# Side-chain replacements in a nanobody directed at a ParE-like toxin

The target is a bacterial ParE-like toxin domain-containing protein: MTSDTTREFRRRLAALSPDVRAYARRAYARWMRDPWHPSLQFKTIHQTLPIYSVRIGLHWRAIGVKRDDMIVWFWIGSHKHYDQKVEQLRRTQ

The starting binder is a nanobody (VHH) of 115 residues: EVQLVESGGGLVQTGDSLRLSCAASGSTSNILLMAWFRQAPGKQRELVARVVGGTDKSYADFAKVRFTISRDTAKQTVYLQMSSLRPEDTAVYYCAVLPGIDLYWGQGTQVTVSS

Predicted complex (target, then binder):
């Protein structure tokens, strides 16, 4: 499984602290070796749409869309903001 | 900010075909995914089909044979070609798009299939 990033993802990542960017690099390196490593909590977050999340350190997550055998990462944020986004995505309106 | 306009619904007979359209306007440069959902009276809204990017398509089991999703990326329009329609396909059909972080919904178009 491969990955790509959107411009919006890269912009968000660049705005985060150096520590969080380092967490993201380590999570990405681990994901490349084994996407299903338990510490990554790589999972779908929508019942029917191919939207995934991955854990970045203790307090951050990234969200992507699966396209064929690739994940396109489009969002990164704090776990608090992530919880809000997952709730919004799961509403039918 | 994305606005969606569905069209193409109506009253048809069993066995007929319909083509639904959903045009996205506004901030459409980053639409990652477009989809059709439907909701019959008294039922939960359910996925019909979705396309990721321009060509990665998936369908609900009931739609796999009879329905085709397609996307015109130049027009940022998603289509649902429905054929061999049955009374069970009667529902409001909604388009949904993911232009980034939030899932946006159209107001829906009614499809009614009489016996």

Every structure and binding outcome described here is computed rather than measured. Numbering runs sequentially along each chain and follows no antibody scheme.

## The site

The site includes a target loop bearing T48, L49 and P50, and a strand surface bearing V65, R67, F74 and W75, flanked by target D68 in a loop and K85 in a helix.

In the starting nanobody, L33, F37, R50 and L103 gather around target L49. L32 of CDR1 and V52 of CDR2 lie on the strands, D56 sits beside target D68, and I101 and D102 of CDR3 meet target K85. Residues belong to the nanobody unless identified as the target's. Each mutant is made from, and compared with, the baseline, meaning the best design so far.

## The strand surface and the target's L49 loop

L32V shortens a CDR1 leucine that rests on target V65 and F74. Predicted binding is weaker, and leucine stays. Valine still reaches both residues, so the contacts do not explain the loss, though a shorter side chain may cover them less fully.

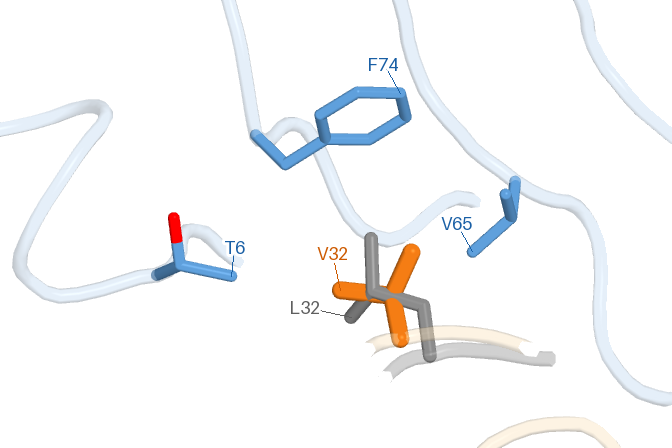
L32V is shown with target T6, V65 and F74, with the old side chain in gray, the new one in orange and target residues in blue. Throughout, dashed lines are the polar contacts of just the one model drawn; the text counts only contacts that most of the models share.

D56S/G100N alters two loops. D56 in CDR2 lies against target R67 and D68 and hydrogen-bonds to the D68 backbone, while G100 in CDR3 only grazes target F74. The pair is predicted to be helpful and becomes the baseline. S56 keeps the backbone bond and adds one to the side chain of target D68, whereas N100 makes marginal contact with target E8 and F74. Exchanging a repulsion between carboxylates for a hydrogen bond is a plausible benefit, but the two replacements are not tested separately.

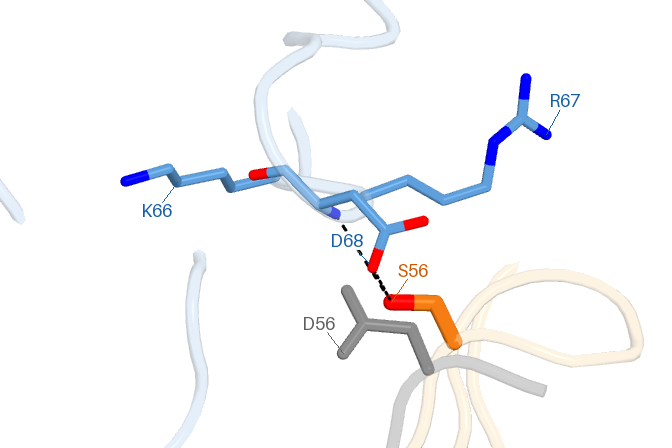
D56S is shown beside target K66, R67 and D68.

L103R puts a charged residue in place of a CDR3 leucine that contacts target L49 and L89. The replacement is predicted to be very harmful and is dropped. Arginine finds no stable partner, and although L98 gains target V65, contacts made by V52, S56 and I101 disappear. A charge is probably hard to accommodate between two leucines, and the disturbance appears to spread across the interface.

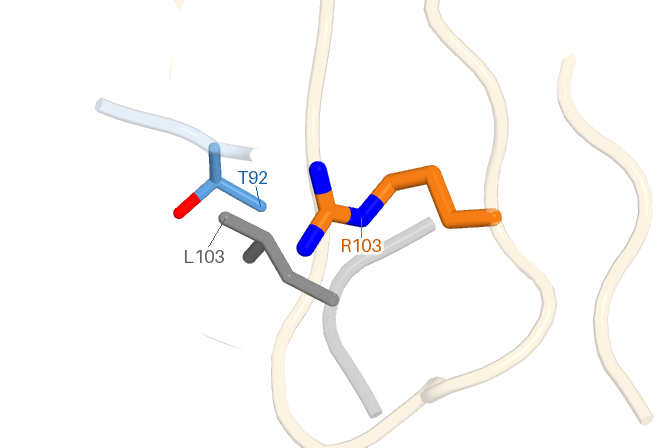
L103R is shown near target T92, with the old binder laid onto the new pose.

A35M/G53M enlarges two small residues: A35 of CDR1 brushes target L49, and G53 of CDR2 brushes target R67. Predicted binding is much weaker, and neither is kept. M35 now presses on target L49, while M53 contacts target R67 and V72 and bonds to R67 through its backbone. L33 and R50 also gain contacts, but F37, L47 and V52 lose target L49, T48 and V65, respectively. The added bulk may displace packing that already fits well.

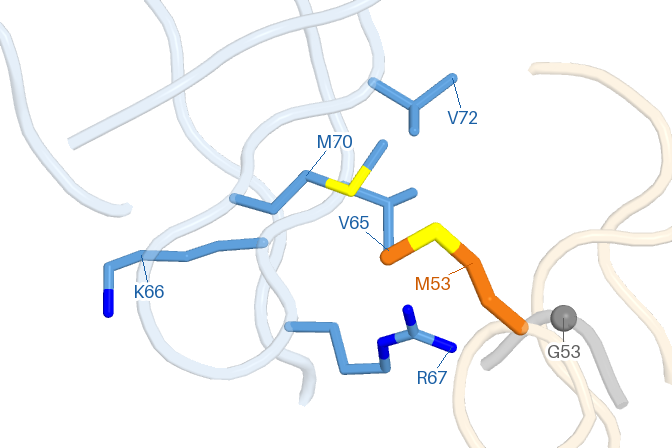
G53M is shown with target V65, K66, R67, M70 and V72.

V52F introduces a ring where a CDR2 valine meets target V65 and R67. This is predicted to be strongly harmful, so valine remains. Phenylalanine keeps both partners and adds target V72, and W105 gains a bond to the target T92 backbone, but S56 loses its bond to the target D68 backbone. The ring may push CDR2 out of position even as it touches more of the target.

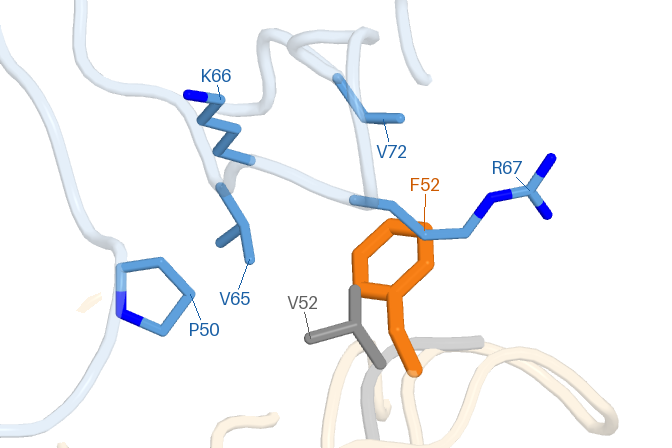
V52F is shown among target P50, V65, K66, R67 and V72.

R50T shortens a CDR2 arginine lying along target L49 and P50. The mutant has weaker predicted binding and is set aside. Threonine scarcely reaches either residue, and a new contact between W105 and target Q93 does not compensate. Arginine probably serves here as a long packing surface, since it forms no salt bridge with the target.

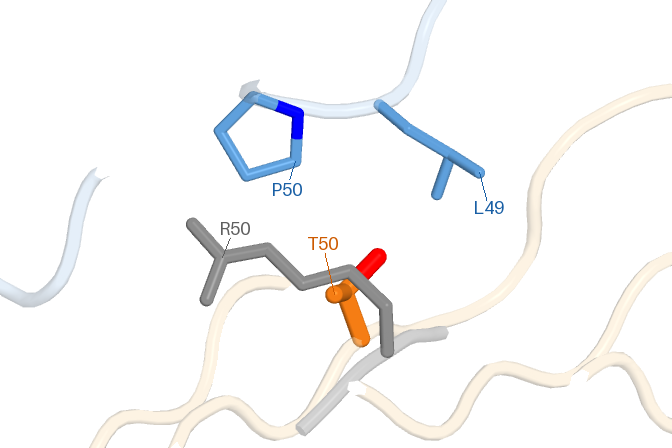
R50T is shown next to target L49 and P50.

## Around target K85 and D68

G54A/I101T changes a CDR2 glycine with no stable target contact and a CDR3 isoleucine that touches target F74, W75 and K85. Predicted binding is stronger, and both replacements enter the baseline. A54 still has no partner. T101 retains the aromatic contacts and hydrogen-bonds to target K85 through both backbone and side chain. Elsewhere, L32 gains target T6 and framework R45 engages target T92, while S56 leaves target R67 and L98 leaves target I51. Threonine plausibly suits this spot by offering a methyl group to the rings and a hydroxyl to the lysine, although A54 may also contribute.

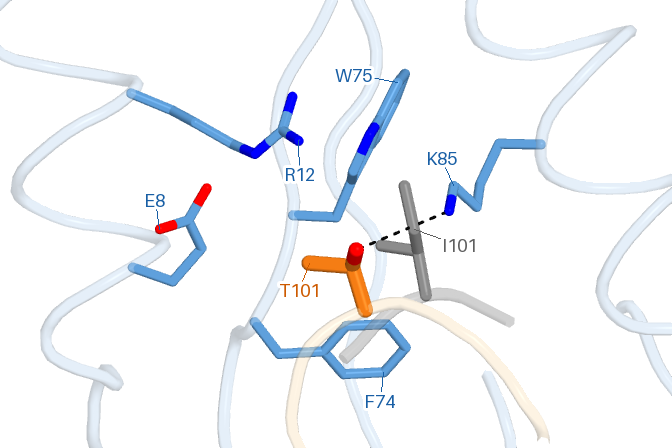
I101T is shown with target E8, R12, F74, W75 and K85.

R50F/S56R replaces the arginine on target L49 and P50 and the serine bonded to target D68. The combination is predicted to be harmful, leaving the baseline unchanged. F50 covers the same loop residues, and R56 contacts target R67 and forms a salt bridge with D68. These reasonable-looking contacts do not account for the result, and either replacement could be responsible.

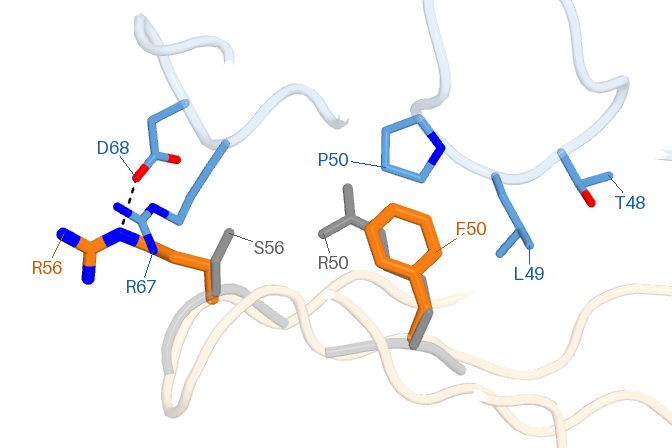
R50F and S56R are shown with target T48, L49, P50, R67 and D68.

T101Y places a large aromatic residue where threonine touches target F74 and W75 and bonds to K85. Predicted binding weakens, and threonine is retained. Tyrosine keeps the aromatic contacts and the backbone bond, and it reaches target E8 as N100 loses that contact. The side-chain bond to target K85 is gone, which suggests that the position of the hydroxyl matters.

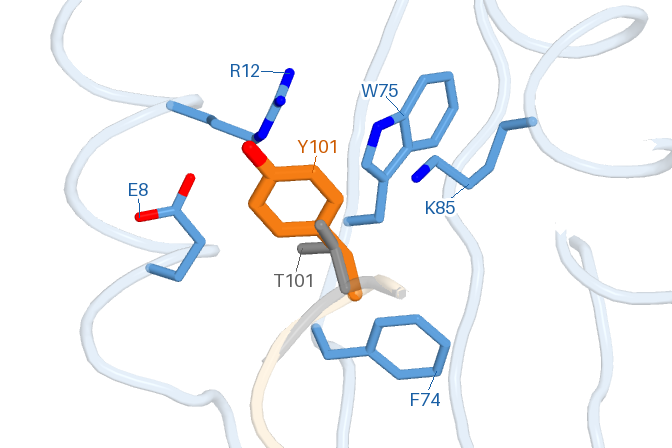
T101Y is shown among target E8, R12, F74, W75 and K85.

S56R/N100G replaces the serine bonded to target D68 and restores glycine where N100 now rests on target E8. This mutant is predicted to bind more weakly and is not kept. R56 again forms a salt bridge with target D68, while G100 only skims target F74. L33 shifts from target P50 to V65, and R50 gains a bond to the target T48 backbone. Losing the E8 contact may matter. S56R is never tested alone, but in neither pairing does its salt bridge yield a net predicted gain.

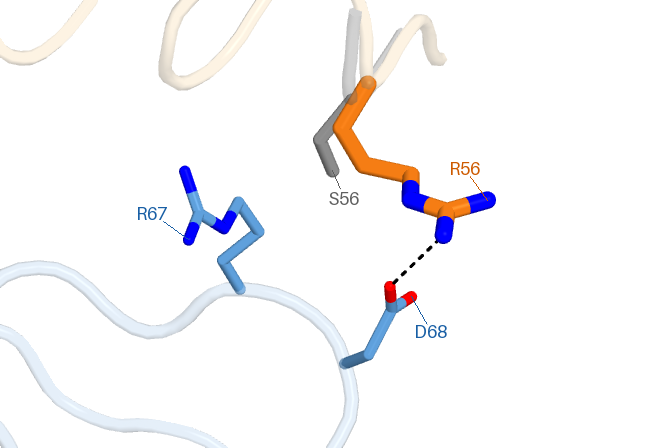
S56R is shown beside target R67 and D68.

P99V replaces a CDR3 proline that has no consistent contact with the target. The change is predicted to be helpful and is carried forward. Valine has no such contact either, so the interface offers no direct explanation. Removing proline's backbone constraint may let CDR3 settle more comfortably.

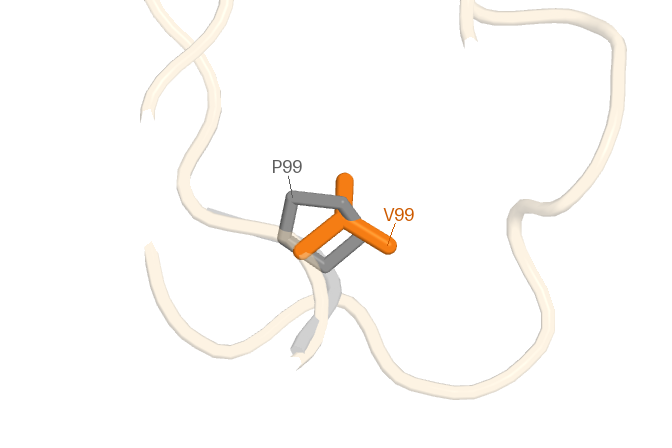
P99V is shown with no target residue close enough to be drawn.

## CDR1 and CDR3 across the site

L33S/T101R changes the CDR1 leucine on target L49 and P50 together with the threonine at target F74, W75 and K85. Predicted binding is far weaker, and the mutant is discarded. The complex cannot be modelled reliably, so no new contacts can be assigned. Serine may strip away hydrophobic packing, and arginine may crowd or repel target K85, but these effects cannot be separated.

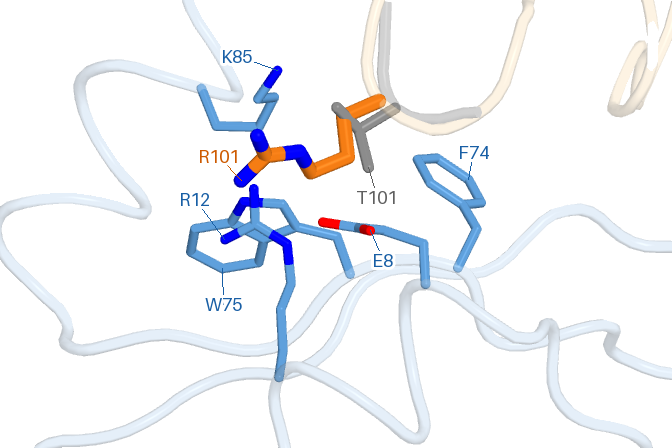
T101R is shown with target E8, R12, F74, W75 and K85, with the mutant laid onto the earlier design's pose.

N30D adds a negative charge at a CDR1 position in glancing contact with target T6. It is predicted to be harmless but brings no clear gain, so the baseline keeps N30. Aspartate forms a salt bridge with target R7. At the edge of an interface, competition from water may leave such a pair with little net value.

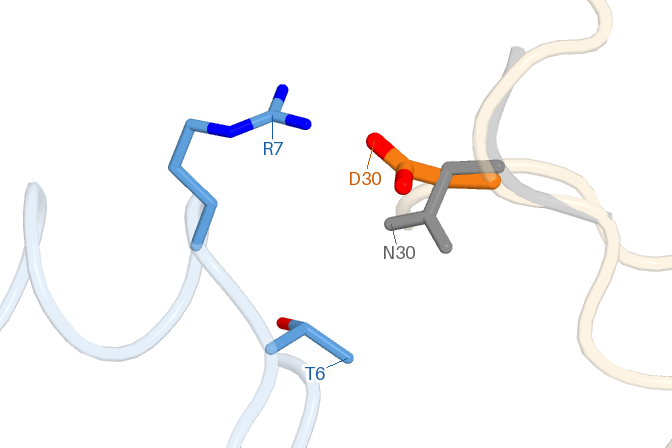
N30D is shown near target T6 and R7.

A35R/L103F enlarges two neighbors of target L49: A35 lightly touches it, and L103 contacts both it and target L89. The pair is predicted to be very harmful and is rejected. R35 meets target L49 and bonds to the Q93 backbone, F103 adds target T92 to the leucine's partners, and R50 bonds to the target T48 backbone. However, L33 loses target P50, F37 loses target L49, and R45 loses its bond to target T92. Both mutants that enlarge position 35 thus separate F37 from target L49, consistent with crowding.

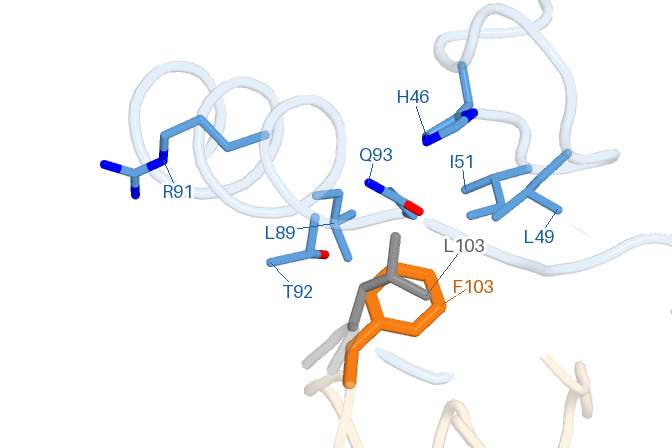
L103F is shown with target H46, L49, I51, L89, R91, T92 and Q93.

L33Y/D102Q replaces the leucine on target L49 and P50 and a CDR3 aspartate that forms a salt bridge with target K85 and a hydrogen bond with Q88. Much weaker binding is predicted, and the baseline stands. Y33 extends to target V65, while Q102 hydrogen-bonds to target K85 and Q88 without the charge pairing. Nearby packing rearranges: F37 takes over target T48 from L47, L98 takes over target V65 from V52, and R50 loses target L49. Either the tyrosine's bulk or the longer, neutral residue at 102 could be the cause.

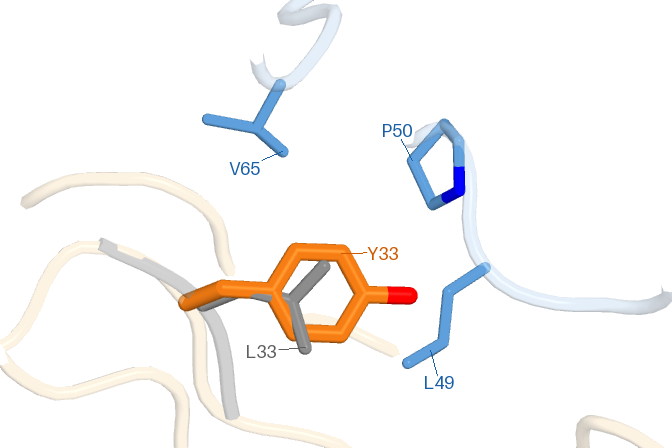
L33Y is shown against target L49, P50 and V65.

T28I/D102N changes a CDR1 threonine with no lasting target contact and the same aspartate at target K85 and Q88. Predicted binding is essentially unchanged, and neither replacement is adopted. I28 makes no stable contact, N102 hydrogen-bonds to both of the aspartate's partners, and S56 loses its bond to the target D68 backbone. Unless I28 compensates, the salt bridge appears dispensable when a similarly sized residue supplies hydrogen bonds. Charge loss alone is therefore an unlikely explanation for the preceding mutant.

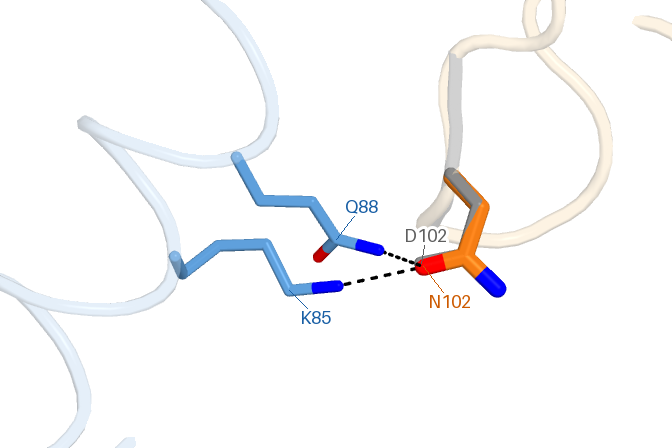
D102N is shown with target K85 and Q88.

## Around target F74 and W75

V52F/T101N alters the valine on target V65 and R67 and the threonine on target F74, W75 and K85. The combination is predicted to be strongly harmful and is not retained. F52 keeps the valine's partners. N101 keeps target W75 and the backbone bond to K85, but loses F74 and the side-chain bond. L33, L47 and R50 also lose contacts along the target's L49 loop, while F37 and L98 gain others. V52F is already very unfavorable alone, so the cost of asparagine remains uncertain.

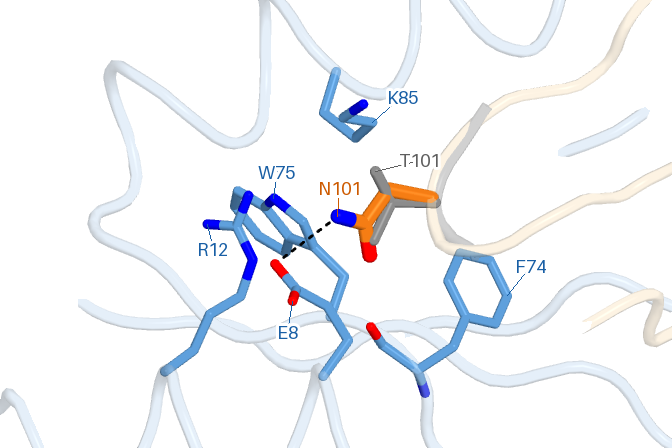
T101N is shown beside target E8, R12, F74, W75 and K85.

L98I/T101I changes the branching of a CDR3 leucine on target F74 and restores isoleucine where threonine meets target F74, W75 and K85. Predicted binding is weaker, so both are dropped. I98 contacts target I51 instead of F74. I101 preserves the aromatic packing and backbone bond but has no hydroxyl for target K85. The result fits a role for that hydroxyl, although the shift at 98 could also explain it.

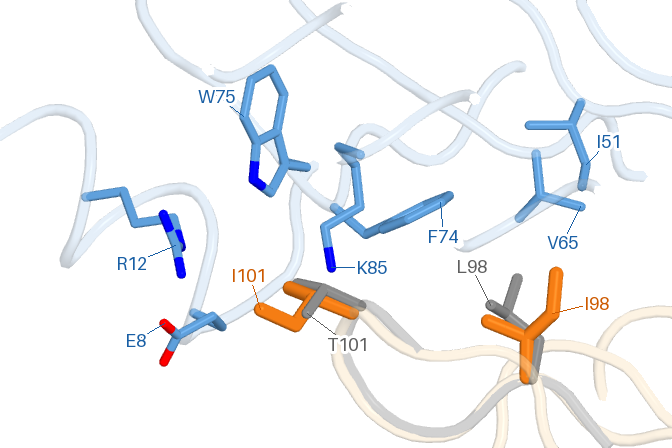
L98I and T101I are shown with target residues including I51, V65, F74, W75 and K85.

L32R/L103F replaces two leucines, the first on target T6, V65 and F74 and the second on target L49 and L89. This mutant is predicted to bind far more weakly and is set aside. R32 loses target V65, F103 adds target I51, and S56 loses its bond to the target D68 backbone. A charge may suit the nonpolar strand surface poorly, and the ring may be too large. Both mutants containing L103F fare badly, but neither isolates it.

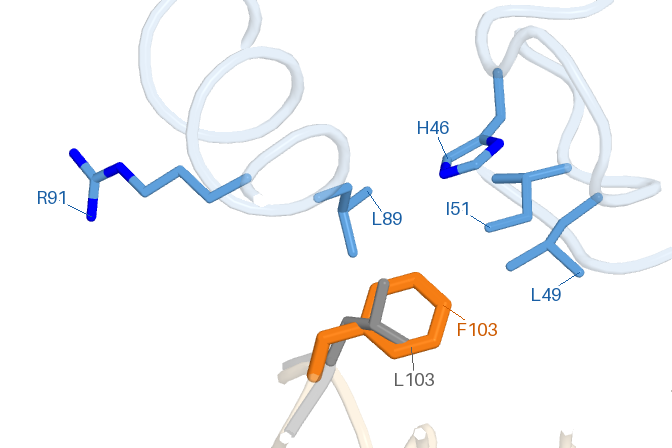
L103F is shown among target H46, L49, I51, L89 and R91.

## The complete interface

The best design overall carries G54A/D56S/P99V/G100N/I101T: EVQLVESGGGLVQTGDSLRLSCAASGSTSNILLMAWFRQAPGKQRELVARVVGATSKSYADFAKVRFTISRDTAKQTVYLQMSSLRPEDTAVYYCAVLVNTDLYWGQGTQVTVSS

Its predicted binding is much stronger than that of the starting nanobody, and its interface is modelled with confidence.

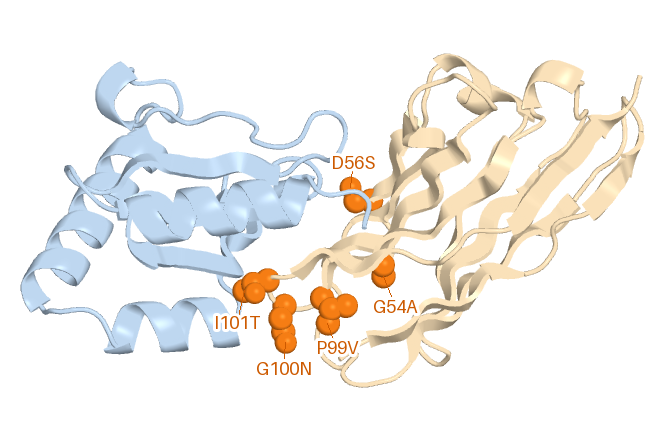
The whole final complex is shown with the target in pale blue, the binder in pale orange and the side chains that differ from the start as orange spheres.

The predictions favor a core of medium-sized aliphatic residues: L32, V52 and L98 over target V65 and F74, and L33 and L103 around target L49. The long R50 side chain and framework F37 complete the packing on that loop, with a small residue at 35 leaving room. Framework L47 meets target T48, and R45 and W105 engage target T92.

Around this core, the predictions favor compact hydrogen-bonding residues: serine at 56 facing target D68, threonine at 101 between the target's aromatic rings and K85, and aspartate at 102 facing target K85 and Q88, where asparagine also seems tolerated. Valine is preferred to proline at 99 despite making no stable contact. A54 and N100 are carried along without separate evidence of their value.

The predictions argue against shortening L32 or R50, placing arginine at 103, and placing large rings at 52 or 101. Less directly, the paired replacements discourage extra bulk at 33, 35, 53 and 103 and arginine at 32 or 56. On this target, added contacts and salt bridges do not by themselves strengthen predicted binding, and the largest predicted losses tend to accompany disruption of contacts elsewhere in the interface.